Researcher: The target is an HTH hxlR-type domain-containing protein from Eubacteriales: MKKEPCYLQDFGYERFETIVGMIGGKWKLRIIYMLAFHEVLRYGELKRLLAPITHKMLTNQLKELEKDGLIIRKEYPQVPPKVEYYLSEMGKGLRPVVKAMYEWIEKYDIE

The starting design is an 80-residue minibinder: SLEEEAAELKKQLGVLMVLTLKAIAGNMKHIMNEDESDPPEEVQRTDNYYENLKNDLLAQFRAKRAELRKVLKKIAKANQ

Backbone model:
Amino acid sequence: MKKEPCYLQDFGYERFETIVGMIGGKWKLRIIYMLAFHEVLRYGELKRLLAPITHKMLTNQLKELEKDGLIIRKEYPQVPPKVEYYLSEMGKGLRPVVKAMYEWIEKYDIE
Amino acid sequence: SLEEEAAELKKQLGVLMVLTLKAIAGNMKHIMNEDESDPPEEVQRTDNYYENLKNDLLAQFRAKRAELRKVLKKIAKANQ
């Protein structure tokens, strides 16, 4: 493994950019919150709970959350096909983070 | 001096991190409001207001981070 120069050492900035990319989108935390509360949801249920989200936006957000390992998409071989979404173990690890952000917003009346 | 430039850039990065988190929190506020929707100002009610603010702040953060990396590289070369 190459030794990196000191100017490339992590000052927390790379980790900050990583977490903002994973959960910083408008809908990503809303989706995580819905899945934490409801445990398992189908696409149509998410679409209704998150109105007025568009199909294109919801599909893209779910793909990104799955790619980042925060949610699991499970397909059932039946007729009609059934697809369910739920939090991964890493996604469940965000529960206290979301709670802390909510408490921070309320405590300091952030708009 | 280069060291003073680096310190100022780090301070600005810290401010941008806090502002970015505040914009993300703005997106969360509507999820966490259990009882009533806030009455919207039309700007605050657009689907994109907080998302656009967050993206602009993150772009500024990335630019400042690149600036800091350049300054730190110059400091490293000067110390050789």
């Amino acid at each position: 493994m190459k030794k990196e120069p000191c100017y490339l050492q992590d000052f927390g900035y790379e980790r900050f950019e990583t977490i903002v990319g994973m959960i910083g989108g408008k809908w990503k935390l809303r989706i995580i919150y819905m899945l934490a509360f409801h445990e398992v949801l189908r696409y149509g249920e998410l679409k209704r709970l998150l109105a007025p989200i568009t199909h294109k936006m919801l599909t893209n957000q779910l793909k990104e959350l799955e790619k980042d390992g925060l949610i699991i998409r499970k397909e059932y071989p039946q007729v009609p096909p059934k697809v369910e979404y739920y939090l991964s173990e890493m996604g469940k690890g965000l529960r206290p983070v979301v709670k802390a952000m909510y408490e921070w917003i309320e405590k300091y009346d952030i708009e | 001096s280069l060291e003073e430039e680096a310190a100022e850039l780090k301070k600005q990065l810290g401010v941008l991190m806090v502002l970015t988190l505040k914009a993300i929190a703005g997106n969360m506020k509507h999820i966490m409001n259990e009882d009533e929707s806030d009455p919207p100002e039309e700007v605050q009610r657009t689907d994109n207001y907080y998302e656009n603010l967050k993206n602009d702040l993150l772009a500024q953060f990335r630019a400042k981070r690149a600036e800091l990396r350049k300054v730190l590289k110059k400091i490293a070369k000067a110390n050789q």

Where do they meet?

Modeller: Two binder helices lie across a mostly helical site. It runs from the target's Y13, F16, E17 and V20, past G24 and K26, to L29, R30, Y33 and a stretch from V98 to I105. All structures and binding outcomes here are computer predictions, not measurements.

Researcher: How does a candidate with G26H and R65H compare with the start?

Modeller: It comes out ahead in the prediction and becomes the current lead. In the first helix, binder G26 had no steady contact, whereas histidine reaches the target's E111 and hydrogen-bonds to its backbone. In the second, H65 stays against target Y13 and E14, adds D10, and replaces arginine's salt bridge to E17 with a hydrogen bond. Binder D47 and K54 lose polar links to target K26 and G24. Either histidine could account for the net gain.

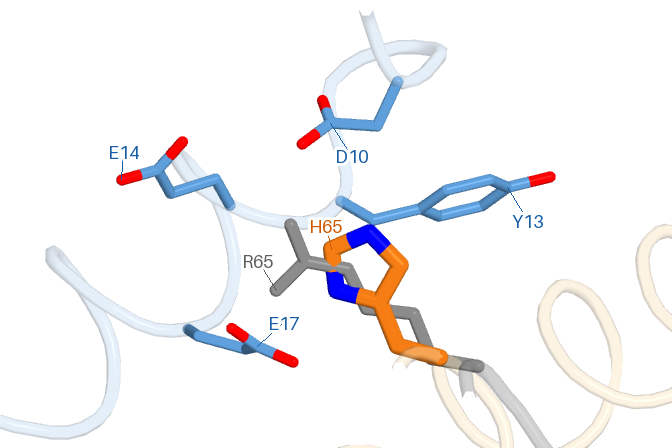
R65H beside target D10, Y13, E14 and E17, with the old side chain gray, the new one orange and target residues blue. In every panel, a dashed line is a polar contact in that particular model; only those that persist from model to model count as bonds in the text.

Researcher: What about N48D?

Modeller: The prediction puts it about level, so N48 stays. This second-helix residue trades a hydrogen bond with target K26 for a salt bridge, while binder M28 loses touch with target L29. Adding a charge beside that lysine brings no evident advantage.

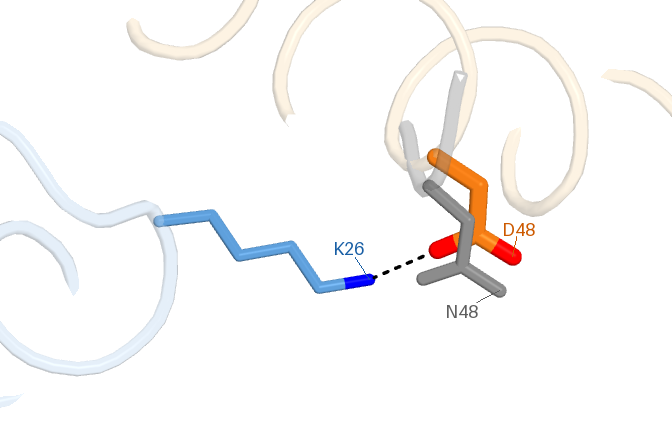
N48D next to the target's K26.

Researcher: And M17Q with K22Q?

Modeller: That candidate comes out far behind, with no reliable predicted placement on the target. Both changes are in the first helix, where M17 rests against the target's Y13 and F16, and K22 has no steady partner. I suspect the polar glutamine beside those aromatic rings, though this pair cannot establish that.

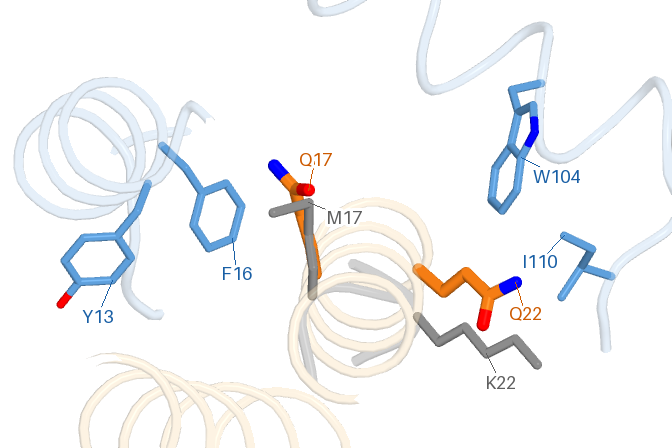
M17Q and K22Q, shown with target Y13, F16, W104 and I110.

Researcher: How does L68I fare?

Modeller: It falls far behind in the prediction. The binder's L68, in the second helix, leans on target Y13, and with isoleucine the complex becomes uncertain. Isoleucine is just as hydrophobic but branches nearer the backbone, so shape or helix preference may matter here.

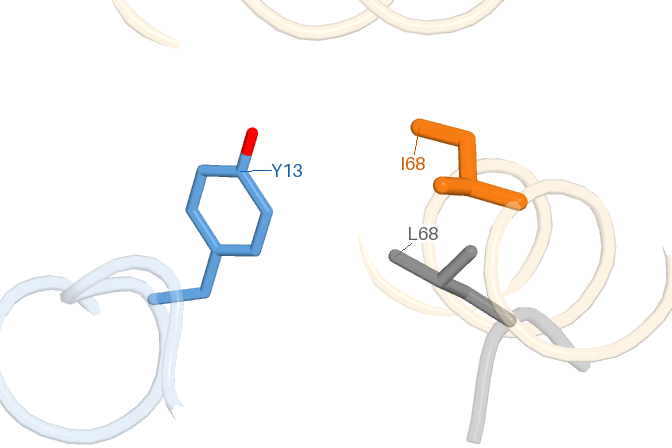
L68I alongside the target's Y13.

Researcher: What does K29N do?

Modeller: It comes out behind in the prediction. From the first helix, the binder's K29 forms a salt bridge with target E111 and a hydrogen bond to the backbone of I110. Asparagine only grazes target I105, and probably lacks the reach and charge for this acidic end of the chain.

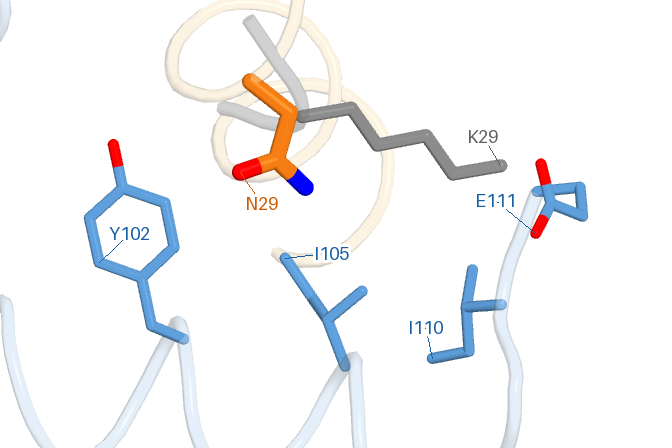
K29N amid target Y102, I105, I110 and E111.

Researcher: Suppose we combine L13V and R62L.

Modeller: The prediction leaves that far behind, without a dependable binding arrangement. Binder L13, in the first helix, touches target Y13, and R62, in the second, lies against target E17. Valine shortens a hydrophobic contact, and leucine puts a nonpolar group near an acid. Either could be costly.

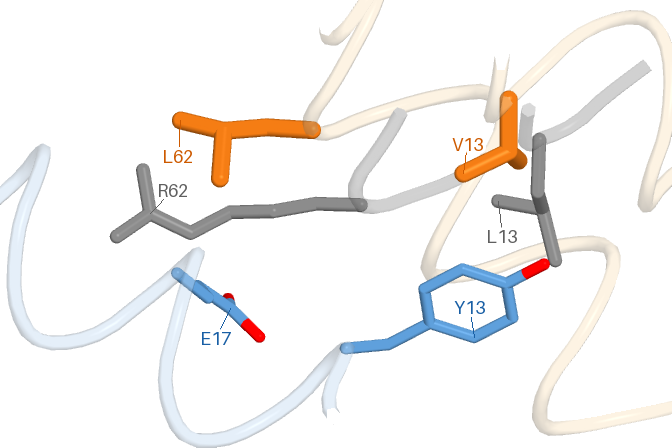
L13V and R62L with the target's Y13 and E17.

Researcher: And F61Y together with L72Q?

Modeller: They come out far behind, and the predicted docking is unreliable. Both sit in the second helix, where F61 nestles among target Y13, F16 and E17, while L72 just brushes Y7. Tyrosine's hydroxyl may be hard to accommodate in that snug spot, but glutamine's part cannot be separated out.

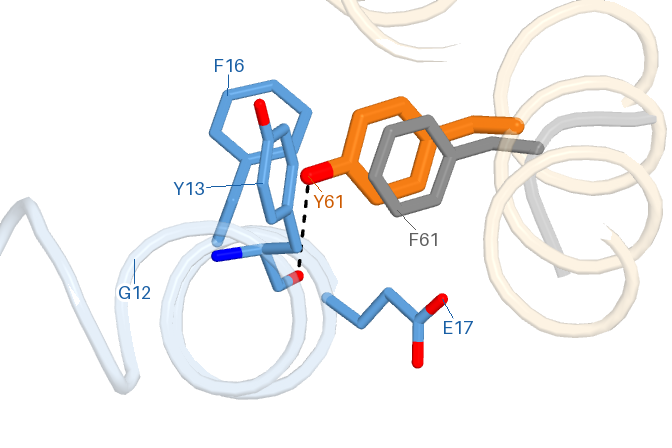
F61Y near target G12, Y13, F16 and E17.

Researcher: What happens with R62H and L68Y?

Modeller: The candidate lands far behind in the prediction, with no convincing fit. The changes alter the residues facing target E17 and Y13, respectively. A bulky tyrosine, like isoleucine earlier, may be a poor match for leucine's space, although shortening the binder's R62 could also contribute.

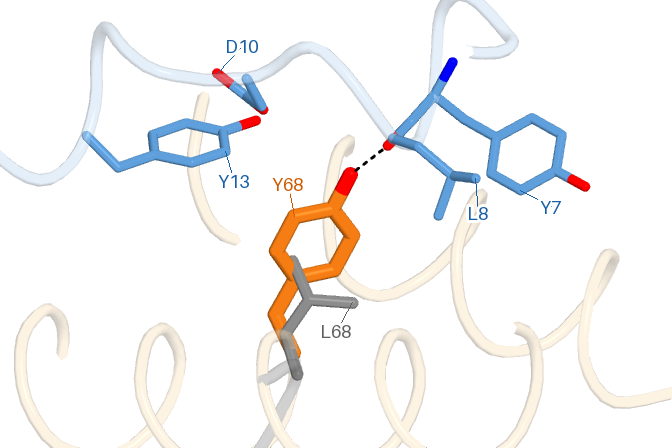
L68Y with the target's Y7, L8, D10 and Y13.

Researcher: How about M17Y plus E51Y?

Modeller: Far behind in the prediction, and no placement is trustworthy. Binder M17 adjoins target Y13 and F16. E51, in the second helix, lies along target G25 and K26 and hydrogen-bonds to the K26 backbone. Stiff rings might crowd either spot, and the second change also removes an acid beside a lysine.

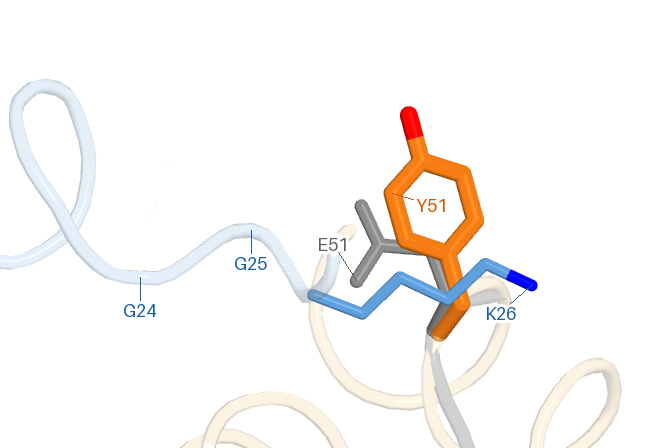
E51Y laid onto the earlier design's pose, by target G24, G25 and K26.

Researcher: What does N33E give?

Modeller: It comes out about even in the prediction and is not kept. At this position, at the end of the binder's first helix, neither side chain holds a steady target contact, which fits the lack of effect.

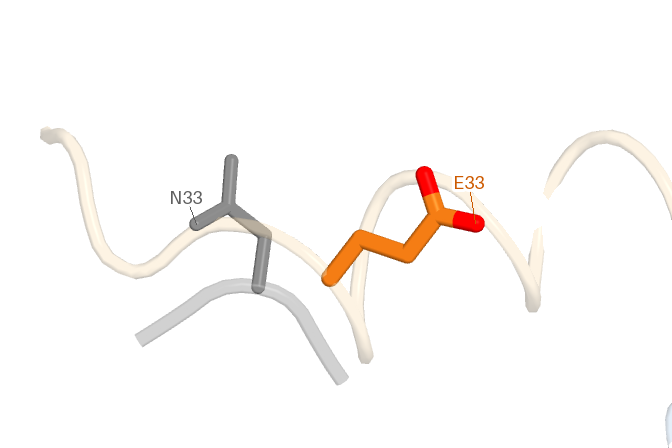
N33E, with no target residue near enough to draw.

Researcher: And N48W paired with F61L?

Modeller: That pair trails far behind in the prediction, with no settled position on the target. Tryptophan replaces the small amide that hydrogen-bonds to target K26, and leucine removes the ring set among target Y13, F16 and E17. Crowding at one site or a gap at the other could explain it.

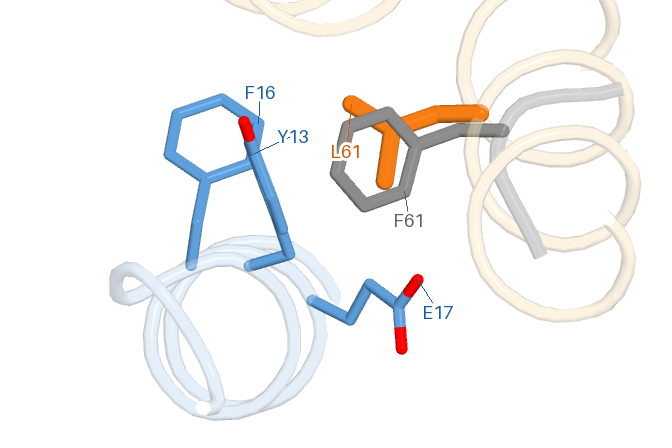
F61L among the target's Y13, F16 and E17.

Researcher: What about M17Q alone?

Modeller: It comes out far behind in the prediction, without a credible complex, so it is enough to explain the earlier result with K22Q. Glutamine is close to methionine in size, but polar. Since the pair containing M17Y also fell far behind, target Y13 and F16 seem to suit a flexible, nonpolar neighbor.

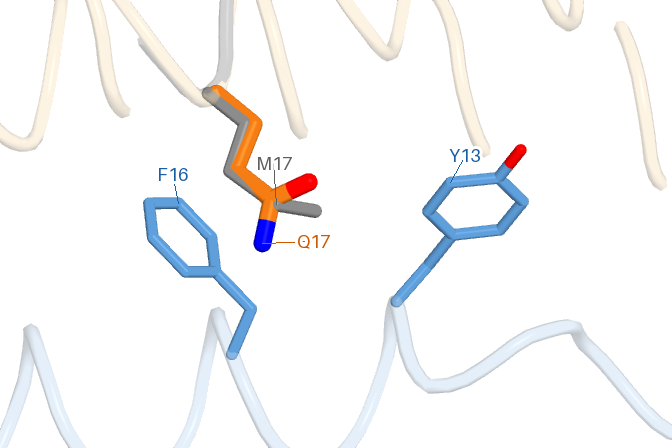
M17Q overlaid on the earlier design's pose, beside target Y13 and F16.

Researcher: How do K29M and L72Y fare together?

Modeller: The prediction places them behind the current lead. Methionine gives up lysine's bonds to target I110 and E111 and only skims Y102 and I105. Tyrosine loses leucine's faint touch on target Y7. Taken with K29N, this suggests the binder's positive charge matters, though L72Y may share the cost.

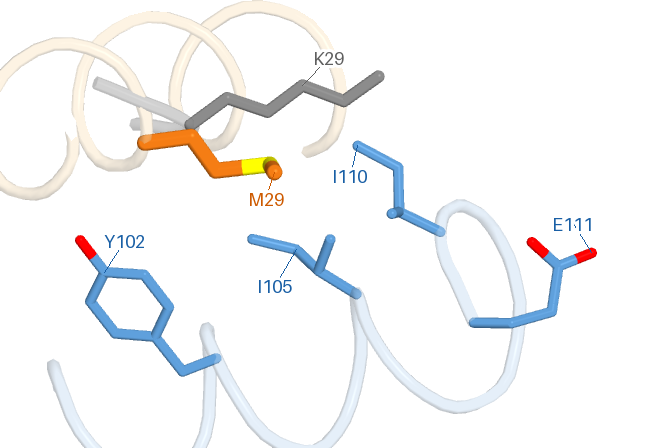
K29M near target Y102, I105, I110 and E111.

Researcher: What is the result of M28I?

Modeller: It comes out ahead in the prediction and joins both histidines in the current lead. This first-helix residue keeps target L29 and M101, leaves I105, and picks up V98 and Y102. Nearby, binder L21 and K22 now reach target W104, and binder I24 reaches M101. The compact, branched side chain may let the helix settle more closely into this hydrophobic patch.

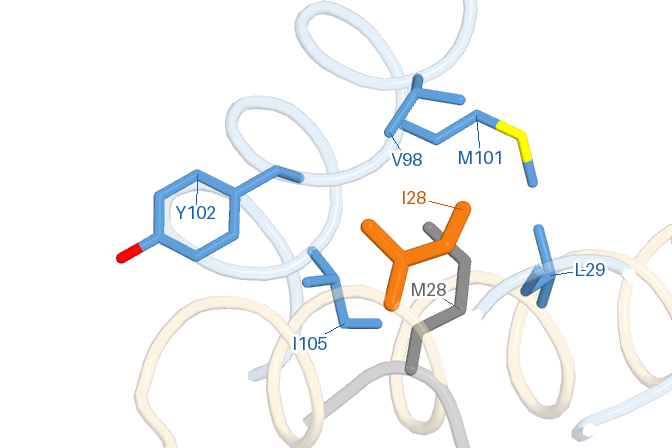
M28I with the target's L29, V98, M101, Y102 and I105.

Researcher: And I24Y with D47Y?

Modeller: The candidate drops far behind, and its predicted position is unreliable. Binder I24, in the first helix, fits against target V20, G24 and M101, where tyrosine may be too big. D47, in the second, touches target K26 and forms a salt bridge with R30, which tyrosine cannot do. Either change could be responsible.

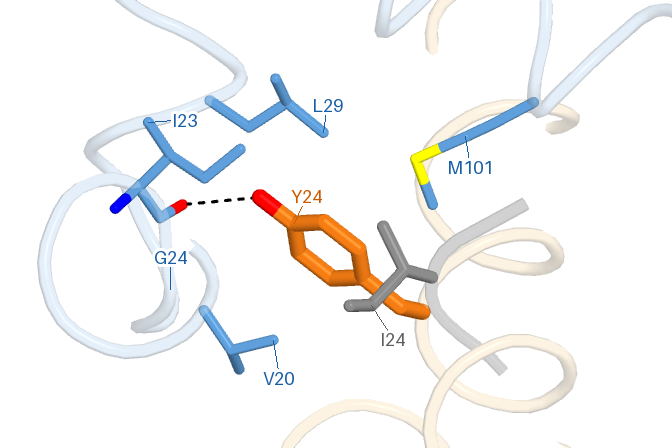
I24Y surrounded by target V20, I23, G24, L29 and M101.

Researcher: What if we make N27L and N33E?

Modeller: That comes out ahead in the prediction, and both carry into the current lead. In the first helix, leucine keeps asparagine's contact with target L29 and adds K26, plausibly a better match for their hydrocarbon portions. Binder K54 regains its hydrogen bond to the target's G24 backbone. Binder N33 by now touches and hydrogen-bonds to target Y102, and glutamate does the same, though close to the like-charged E106. Leucine looks the likelier contributor, but N33E was level only in a different setting, so that remains an inference.

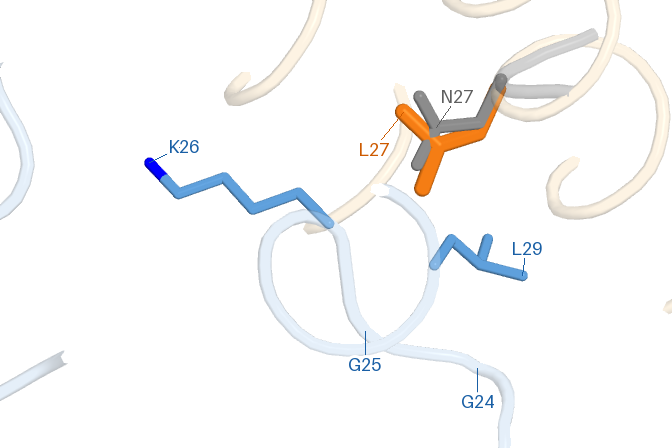
N27L beside the target's G24, G25, K26 and L29.

Researcher: How about K22Q and D38E?

Modeller: They come out about level in the prediction, and neither is kept. Glutamine preserves lysine's contacts with target W104 and I105 but drops its salt bridge to D109, which therefore seems dispensable. Binder position 38, in a loop, has no steady partner with either acid.

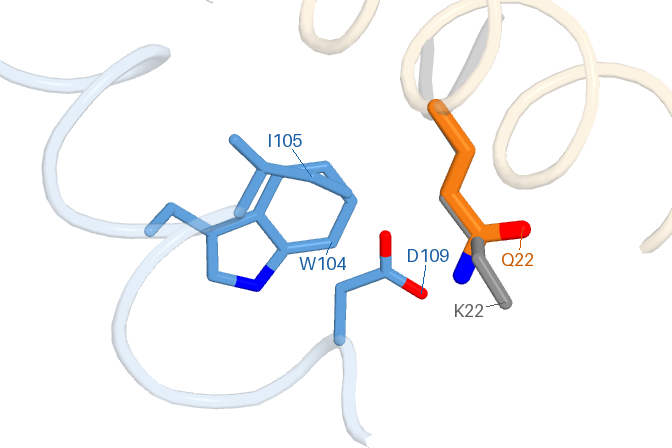
K22Q with target W104, I105 and D109.

Researcher: And K22Q with T20I?

Modeller: The prediction is essentially a tie, so the current lead stands. In the first helix, isoleucine meets target F16 and V20 just as threonine does. Q22 again lacks the salt bridge, and binder L58 loses contact with target E17. The extra hydrophobicity finds no new partner.

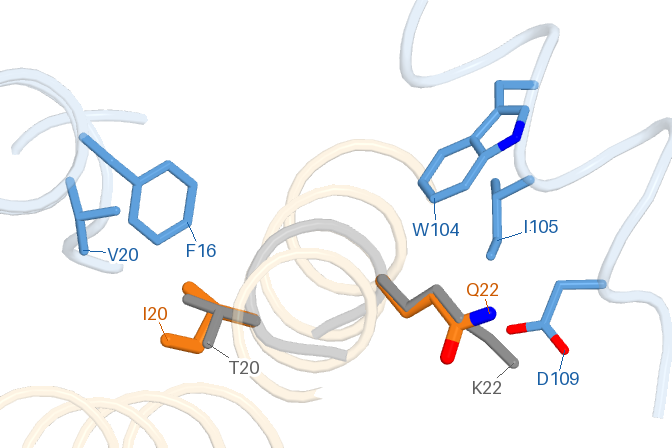
T20I and K22Q near the target's F16, V20, W104, I105 and D109.

Researcher: What do K10L and L27I do?

Modeller: They come out behind in the prediction. Early in the first helix, binder K10 hardly reaches target Y13, while leucine rests against both F11 and Y13. I27 keeps the same target neighbors as leucine, K26 and L29. These contacts do not explain the setback or show which change causes it.

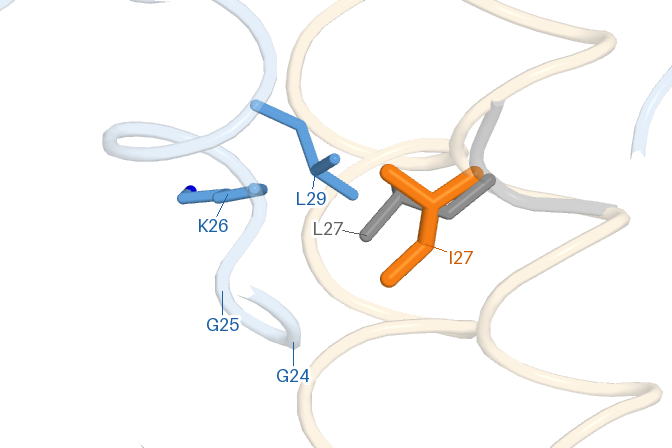
L27I alongside target G24, G25, K26 and L29.

Researcher: Which design is best overall?

Modeller: The one carrying G26H, N27L, M28I, N33E and R65H. It comes out far ahead of the start in predicted binding, with a confidently modelled interface: SLEEEAAELKKQLGVLMVLTLKAIAHLIKHIMEEDESDPPEEVQRTDNYYENLKNDLLAQFRAKHAELRKVLKKIAKANQ

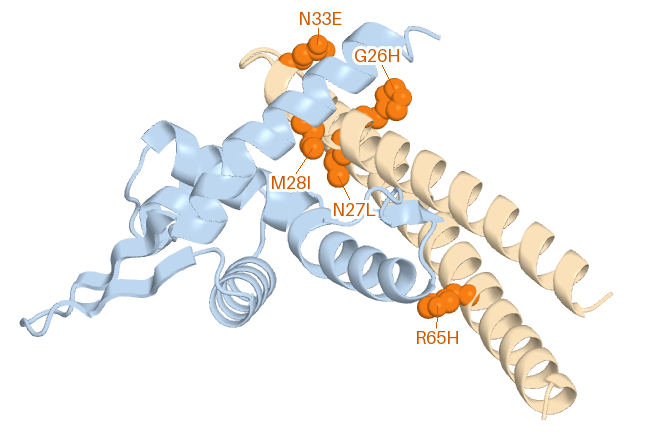
The whole final complex, target pale blue and binder pale orange, with side chains that differ from the start as orange spheres.

Researcher: So what does this target want from a binder?

Modeller: The predictions favor closely fitted nonpolar side chains at two patches. Around target Y13 and F16, they favor the binder's flexible M17 and its leucine at 68, with L13 and F61 also worth keeping, on evidence from paired changes. Across target V20, L29, V98 and M101, they favor isoleucine at binder 28, flanked by I24 and L27.

Polar residues border those patches. The binder's K29 supplies a long, positive side chain, which in the final model pairs with target E106. Binder H26 and H65, favored as a pair, hydrogen-bonds to target D109 and E17, respectively. Binder D47, N48 and E51 meet the basic region at target K26 and R30. Binder positions 20, 22, 33, 38 and 48 appear to tolerate the modest swaps tried.

The predictions argue against glutamine at binder 17, isoleucine at 68 and removing the charge at 29. They also suggest caution with tyrosine or tryptophan in fitted positions, although those always came with a second change.